The starting design is a nanobody that sits against its target, the 4a-hydroxytetrahydrobiopterin dehydratase of a Flavobacteriaceae bacterium, mainly through its CDR2 and CDR3 loops. All structures and outcomes here are computer predictions, with nothing measured in a lab.

Target: MTLYTSNTYAIALEEAAEHWHWLNGALNAEFLFLDFKEAFAFMQQVANLAENHQHHPDWQNIYNKVQIRLHTHDQKAVTDLDIELAKSISALYEKLISAKI

Starting design: QVQLVESGGGLVQAGGSLRLSCAASGRTSSLPYVGWFRQAPGKEREFVAAIIRLGKKTYYADSVKGRFTISRDNAKNTVYLQMNSLKPEDTAVYYCAAAEGFVLLAHFLKLASYWGQGTQVTVSS

The two are predicted to dock like this:
């Protein structure tokens, strides 16, 4: 199991690095939607990804905003599990942004 | 807070080129991407182009694809819009904008938190 740092996470994320930043020992992303229904629909899709990965985010939703924080609690670190889930979430977002131009 | 200042507008003949700049100051590390919008007289503000934080992903409106190029210099906190093969239809005030998080591009106009004051581009025939 690889542990990542603020200096190594972006290389591991590859193309997904555009969506994630390092903050307080975790991968972080912020998404904004038009309203609560869209934000919650996005969260439902992320929940499906998390179940498939058997790895779950530390996240919150306030009205139209979804904040996602990824880290591996047992390791108190960012691991391959966080990198792989982050890539899946980024791929979901890229699908949504492309379909709505 | 973040401030955005556009520059580089002017008068140019059809077929000509201009490069617009959007200089950002303040807490710029929280800006997932910067977009350009334009507004012609009597028209609604419309999306032109956007570039994501690390500069690897760019998006363009169909009307400018192939003619305009958006780029970013993170060391200068500046986003550029290179506009080539300009047409009279490109005449507008051009605005740069940013949101506090990742948005779908269709929603960017409504969700942007920061706007510049605009720079006029006039393309004569």
């Amino acid at each position: 199991m690889t542990l990542y740092t603020s200096n190594t996470y972006a290389i591991a994320l590859e193309e997904a690095a555009e969506h994630w930043h390092w903050l307080n020992g975790a991968l972080n992303a912020e998404f904004l939607f038009l309203d609560f229904k869209e934000a919650f629909a996005f969260m439902q899709q992320v929940a499906n990804l998390a179940e498939n990965h058997q790895h779950h985010p530390d996240w919150q939703n306030i009205y139209n905003k979804v904040q996602i924080r990824l880290h591996t609690h047992d390791q108190k670190a960012v691991t391959d599990l966080d990198i792989e889930l982050a890539k899946s979430i980024s791929a979901l977002y890229e699908k949504l942004i492309s379909a709505k131009i | 807070q973040v401030q955005l200042v556009e520059s580089g507008g002017g008068l140019v003949q059809a077929g000509g080129s201009l490069r617009l700049s959007c200089a950002a100051s303040g807490r710029t590390s929280s800006l997932p991407y910067v977009g350009w919008f334009r507004q012609a007289p009597g028209k609604e503000r419309e999306f032109v182009a956007a570039i994501i934080r690390l500069g690897k992903k760019t998006y363009y409106a169909d009307s400018v694809k192939g003619r305009f190029t958006i780029s970013r210099d993170n060391a200068k906190n500046t986003v550029y819009l290179q506009m080539n093969s300009l047409k009279p239809e490109d005449t507008a005030v051009y605005y740069c904008a940013a949101a506090e998080g990742f948005v779908l591009l269709a929603h960017f106009l409504k969700l942007a938190s920061y706007w510049g004051q605009g720079t006029q581009v006039t393309v004569s025939s």

Numbering runs sequentially along each chain, without an antibody scheme. CDR2 meets the target around Ala17 and Glu18 and also reaches Glu94. In CDR3, the backbone of Phe102 hydrogen-bonds to the target strand at Glu30 and Leu32, while the binder's Leu104 and Leu105 lie along the target helix carrying Tyr93 and Ile97. This design is the first running best, and each variant is built on the running best of the moment.

Problem: What happens with Arg53 to Asn in CDR2 and Leu105 to Phe in CDR3?

Solution: The variant ranks far lower and is dropped. Arg53 had hydrogen-bonded to the backbone of target Ala17 and Trp20, and Leu105 had rested on target Ile97 and Ile101. The variant cannot be placed reliably, so its contacts are unknown and neither swap can be singled out.

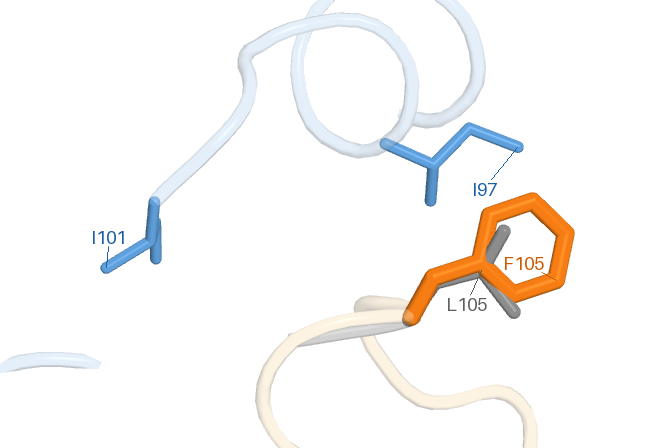
Leu105 to Phe beside target Ile97 and Ile101, with the old side chain gray, the new one orange and target residues blue. Here and below, any dashes link polar atoms that lie close in one sampled model; the text follows the consensus of the predictions, so the two can differ.

Problem: How do Ala106 to Glu and His107 to Glu, both in CDR3, fare?

Solution: The modelled interface improves, and both swaps carry forward. Position 106 loses steady contact with target Lys100, while 107 stays against target Leu34 and brings a negative charge near target Glu38. These contacts do not explain the gain.

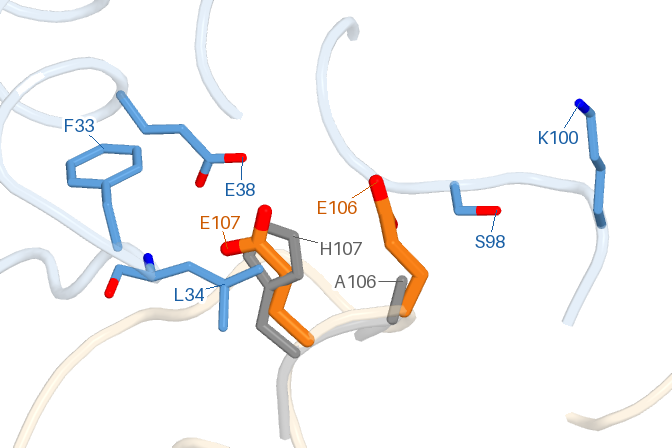
Ala106 to Glu and His107 to Glu, with target Leu34, Glu38 and Lys100.

Problem: What does Gly101 to Arg do in CDR3?

Solution: It scores far below the running best, so glycine stays. Gly101 only grazes target Glu30 and Leu32, and with arginine the binder has no dependable placement. A long, positive side chain may be a poor match for this strand surface.

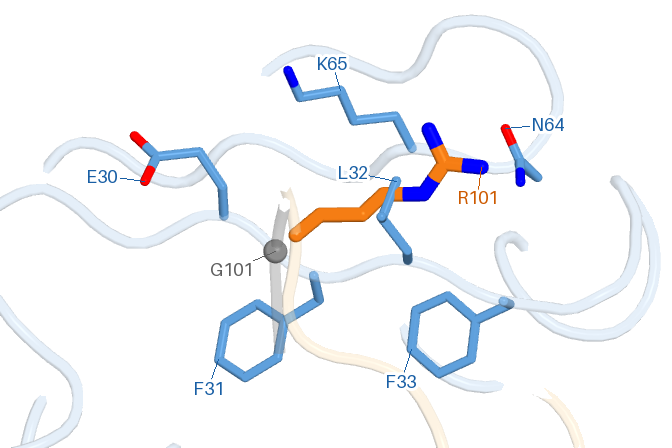
Gly101 to Arg, laid onto the earlier design's pose, near target Glu30, Leu32 and Lys65.

Problem: What follows from Leu105 to Gly with Glu107 to Gln in CDR3?

Solution: The modelled interface deteriorates sharply, and neither swap is kept. Gln107 replaces the like-charge pairing with a hydrogen bond to target Glu38, but Gly105 hardly reaches target Ile97 and Ile101. Losing leucine's hydrophobic cover is the likelier cause, though the swaps are not tested apart.

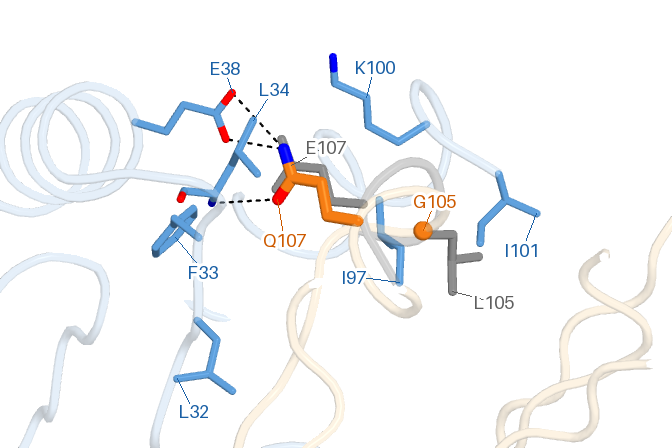
Leu105 to Gly and Glu107 to Gln, with target Leu34, Glu38, Ile97 and Ile101.

Problem: Where does Ile52 to Tyr in CDR2 leave the design?

Solution: Predicted affinity is much lower, and the swap is discarded. Isoleucine leans on target Glu18, whereas tyrosine also reaches His19 and hydrogen-bonds to Glu94. However, binder Tyr33 loses its hydrogen bond to target Tyr93. The larger ring may gain its contacts by crowding its neighbours.

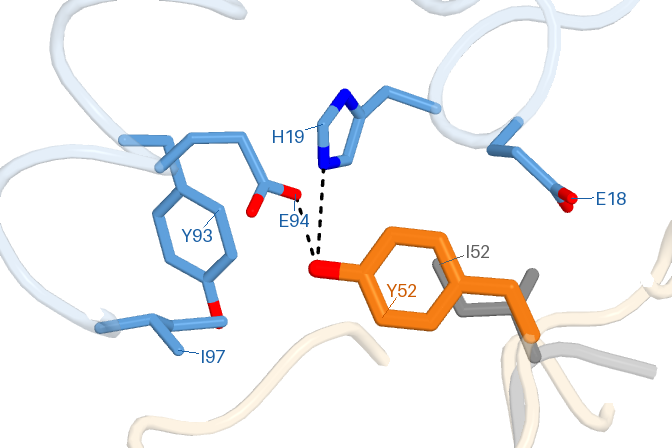
Ile52 to Tyr among target Glu18, His19 and Glu94.

Problem: How does the design respond to Gly101 to Leu and Phe102 to Leu in CDR3?

Solution: It ranks higher and becomes the running best. Leu101 lies against target Glu30, Leu32 and Lys65, where glycine offered almost nothing. Leu102 retains phenylalanine's contacts with target His19, Phe31 and Tyr93, along with the backbone pairing. Filling the space at 101 plausibly helps, but either swap could contribute.

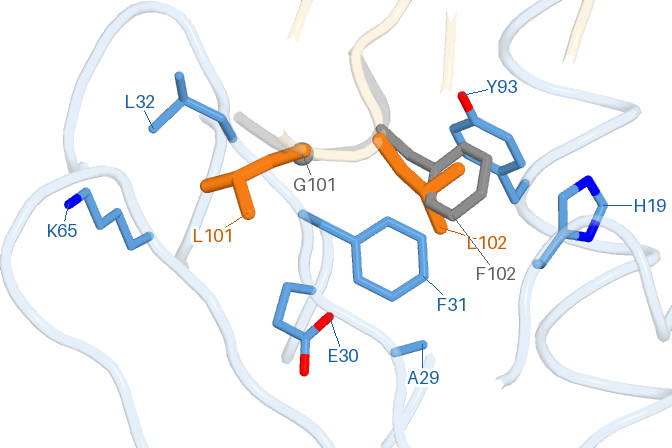
Gly101 to Leu and Phe102 to Leu, with target His19, Glu30, Phe31, Leu32, Lys65 and Tyr93.

Problem: What is the effect of Ile52 to Gly in CDR2?

Solution: The variant scores above the running best and replaces it. Position 52 nearly loses touch with target Glu18, but binder Arg53 gains a backbone hydrogen bond to that residue. Binder Tyr33 and Phe47 also reach target Ile97 and Ile101, respectively. Together with the tyrosine result, this suggests that less bulk here lets the surrounding residues settle closer.

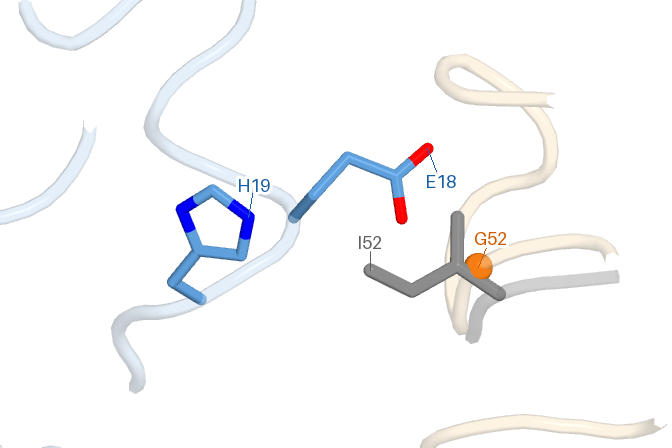
Ile52 to Gly next to target Glu18 and His19.

Problem: What comes of Leu102 to Asn in CDR3?

Solution: The design ranks much lower, so leucine remains. Asparagine still sits among target His19, Phe31 and Tyr93, and adds hydrogen bonds to the backbone of His19 and Glu30. Burying an amide strips it of water, a cost that the new bonds probably fail to repay in this aromatic pocket.

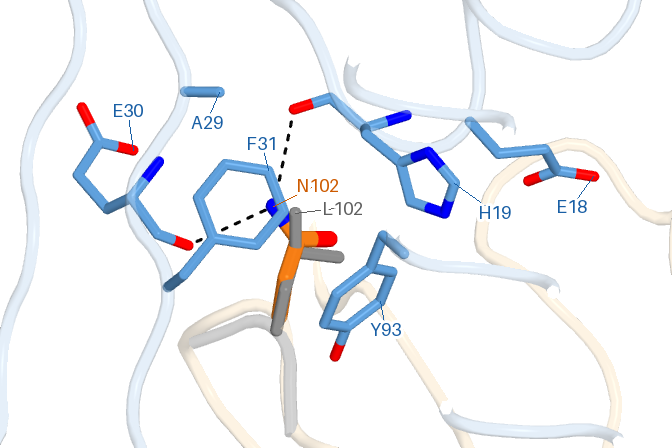
Leu102 to Asn amid target His19, Glu30, Phe31 and Tyr93.

Problem: How do Glu106 to His and Glu107 to Leu work out in CDR3?

Solution: Predicted affinity is far lower, and the glutamates stay. In the running best, Glu106 now forms a salt bridge with target Lys100, which histidine reduces to a simple contact. Leu107 touches target Phe33 and Leu34, but binder Leu111 loses those same partners. Either loss might outweigh the relief of repulsion near target Glu38.

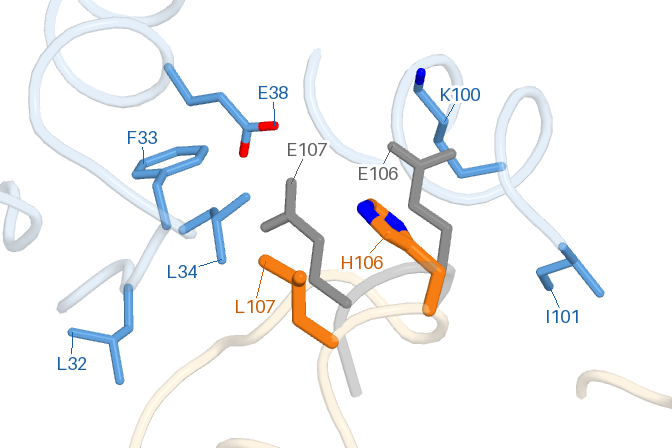
Glu106 to His and Glu107 to Leu, with target Phe33, Leu34, Glu38 and Lys100.

Problem: What about Pro32 to Asn in CDR1 with Leu101 to Phe in CDR3?

Solution: Predicted affinity is higher, and both swaps join the running best. Asn32 brushes target Glu18, where proline had no lasting contact. Phe101 meets the same target residues as leucine did: Glu30, Leu32 and Lys65. Its broad ring may cover their nonpolar parts better, although the credit cannot be divided between the swaps.

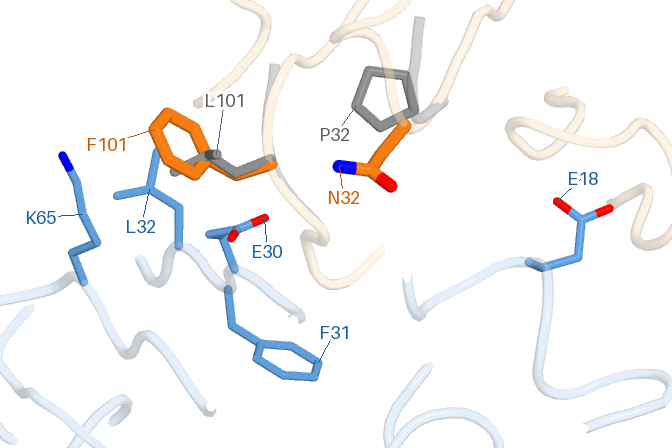
Pro32 to Asn and Leu101 to Phe, with target Glu18, Glu30, Leu32 and Lys65.

Problem: How does Phe101 to Lys in CDR3 compare?

Solution: It scores far below the running best and is set aside. Lysine keeps target Glu30, Leu32 and Lys65 as neighbours but forms no salt bridge with Glu30. Its thinner shape, or its charge near Lys65, may be the drawback, which would also fit the arginine result.

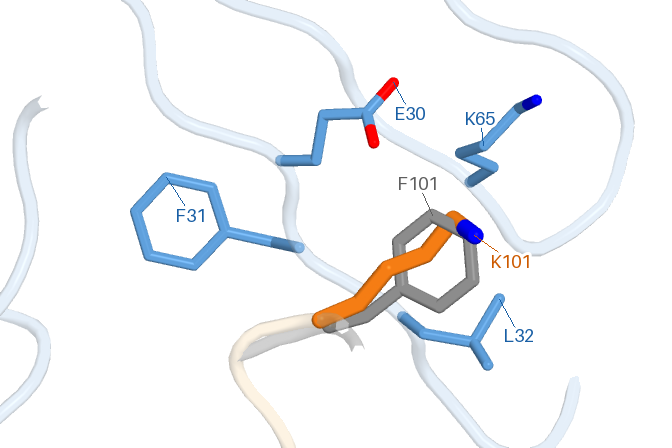
Phe101 to Lys beside target Glu30, Leu32 and Lys65.

Problem: What do Leu104 to Tyr and Leu105 to Ile bring to CDR3?

Solution: The modelled interface deteriorates greatly, so both leucines remain. Tyr104 keeps target Tyr93 and Leu96 and adds Phe33 and Lys100, but Ile105 lets go of target Ile97 and Ile101. The bulky ring may shift the loop, or isoleucine's branch close to the backbone may fit badly.

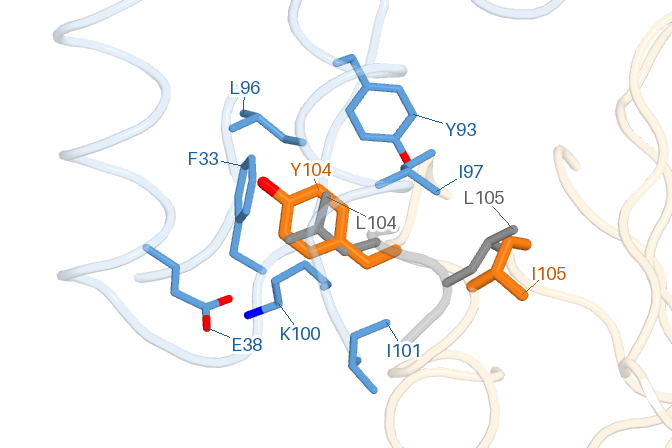
Leu104 to Tyr and Leu105 to Ile, with target Phe33, Tyr93, Leu96, Ile97, Lys100 and Ile101.

Problem: What results from Tyr33 to Pro in CDR1 with Leu105 to Phe in CDR3?

Solution: This pair ranks far lower and is not carried forward. Proline gives up tyrosine's hydrogen bond and close contact with target Tyr93, while Phe105 still meets target Ile97 and Ile101. Proline could strain the backbone, or phenylalanine could be too large. The swap at 105 also appears in the first variant, but never alone.

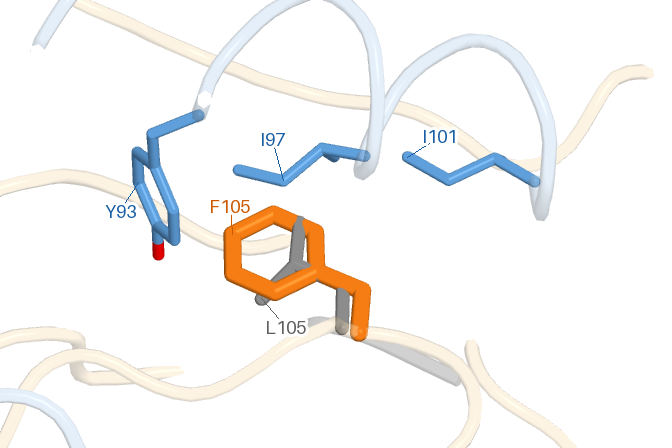
Leu105 to Phe near target Tyr93, Ile97 and Ile101.

Problem: How does Leu102 to Asn fare now that the binder carries Asn32 and Phe101?

Solution: Predicted affinity is again much lower, and Leu102 is retained. Asparagine occupies leucine's pocket and makes the same extra hydrogen bonds to the target backbone as before, while binder Tyr33 loses its bond to target Tyr93. The repeat strengthens the inference that this pocket prefers a nonpolar occupant.

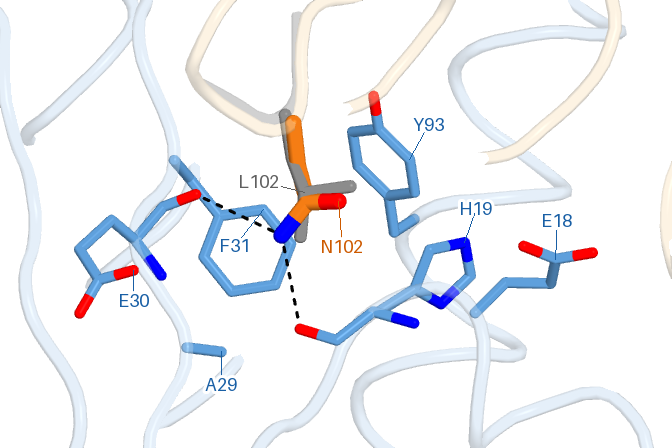
Leu102 to Asn, with target His19, Glu30, Phe31 and Tyr93 around it.

Problem: What does Phe101 to Gln change in CDR3?

Solution: The variant scores far below the running best, which keeps Phe101. Glutamine touches target Glu30 and Leu32 but loses Lys65, and binder Leu111 slips off target Leu34. Since glutamine is neutral, positive charge alone seems unable to explain the setbacks here, and a preference for hydrophobic bulk fits them all.

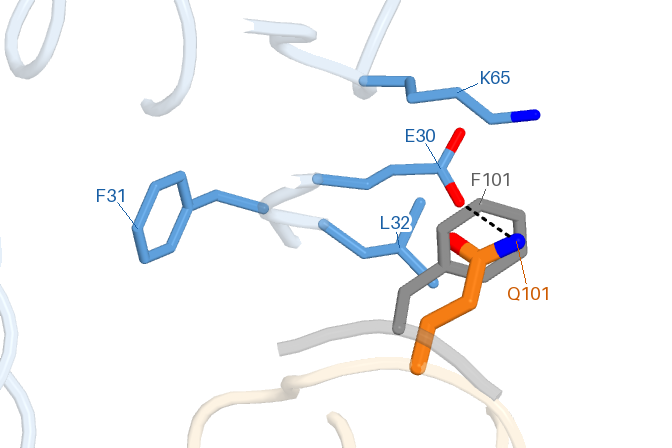
Phe101 to Gln alongside target Glu30, Leu32 and Lys65.

Problem: What happens with Tyr33 to Leu in CDR1?

Solution: The modelled interface improves, and the swap is kept. Tyrosine had hydrogen-bonded to target Tyr93, whereas leucine has no stable target contact. Elsewhere, binder Leu105 gains a backbone hydrogen bond with target Ile97 and touches Ser98, and binder Glu107 bonds to the backbone of target Leu34, although binder Leu104 leaves Tyr93. The benefit seems indirect, perhaps because a smaller side chain lets CDR3 reseat.

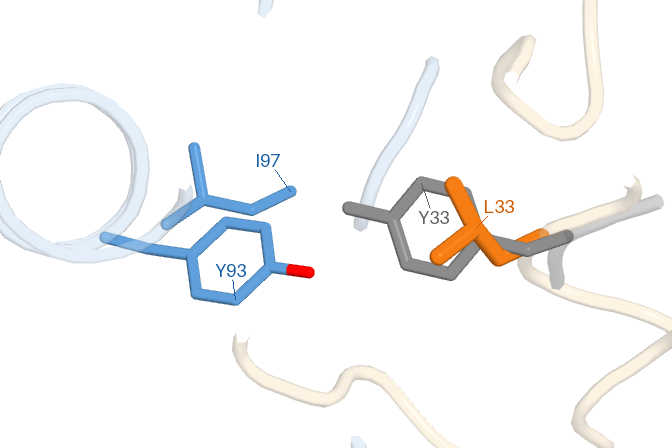
Tyr33 to Leu near target Tyr93 and Ile97.

This last variant is the overall best. It ranks far higher than the start, and its interface is predicted with confidence. Relative to the start, it carries Pro32 to Asn, Tyr33 to Leu, Ile52 to Gly, Gly101 to Phe, Phe102 to Leu, Ala106 to Glu and His107 to Glu.

Final design: QVQLVESGGGLVQAGGSLRLSCAASGRTSSLNLVGWFRQAPGKEREFVAAIGRLGKKTYYADSVKGRFTISRDNAKNTVYLQMNSLKPEDTAVYYCAAAEFLVLLEEFLKLASYWGQGTQVTVSS

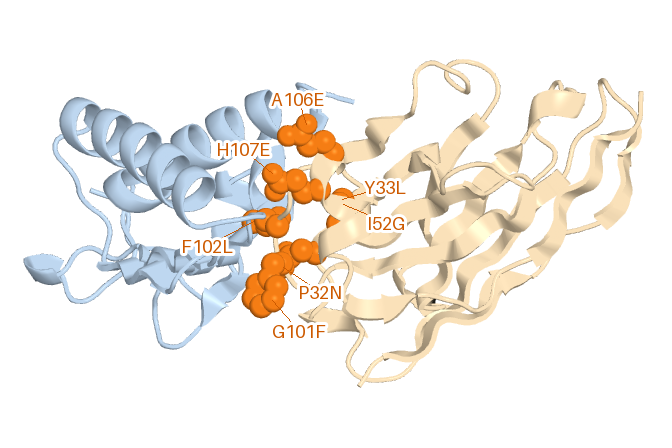
The whole final complex, with the target pale blue, the binder pale orange and side chains that differ from the start as orange spheres.

Against this target, the predictions favor a CDR3 that pairs its backbone with the strand at target Glu30 and Leu32 and surrounds that pairing with hydrophobic side chains. Binder position 101 does well with phenylalanine or leucine, and 102 with a nonpolar residue such as leucine among target His19, Phe31 and Tyr93. Leucines at 104 and 105 suit the target surface around Leu96, Ile97 and Ile101, and glutamates at 106 and 107 are favored despite nearby target Glu38, although the evidence for these positions comes only from paired swaps.

In CDR2, the favored design holds target Glu15, Ala17, Glu18 and Trp20 through binder residues 53 to 57, and target Glu94 through Tyr59. Nearby, the predictions prefer less bulk, with glycine at 52 and leucine at 33. They disfavor arginine, lysine or glutamine at 101, asparagine at 102 and tyrosine at 52, even when a swap brings new hydrogen bonds.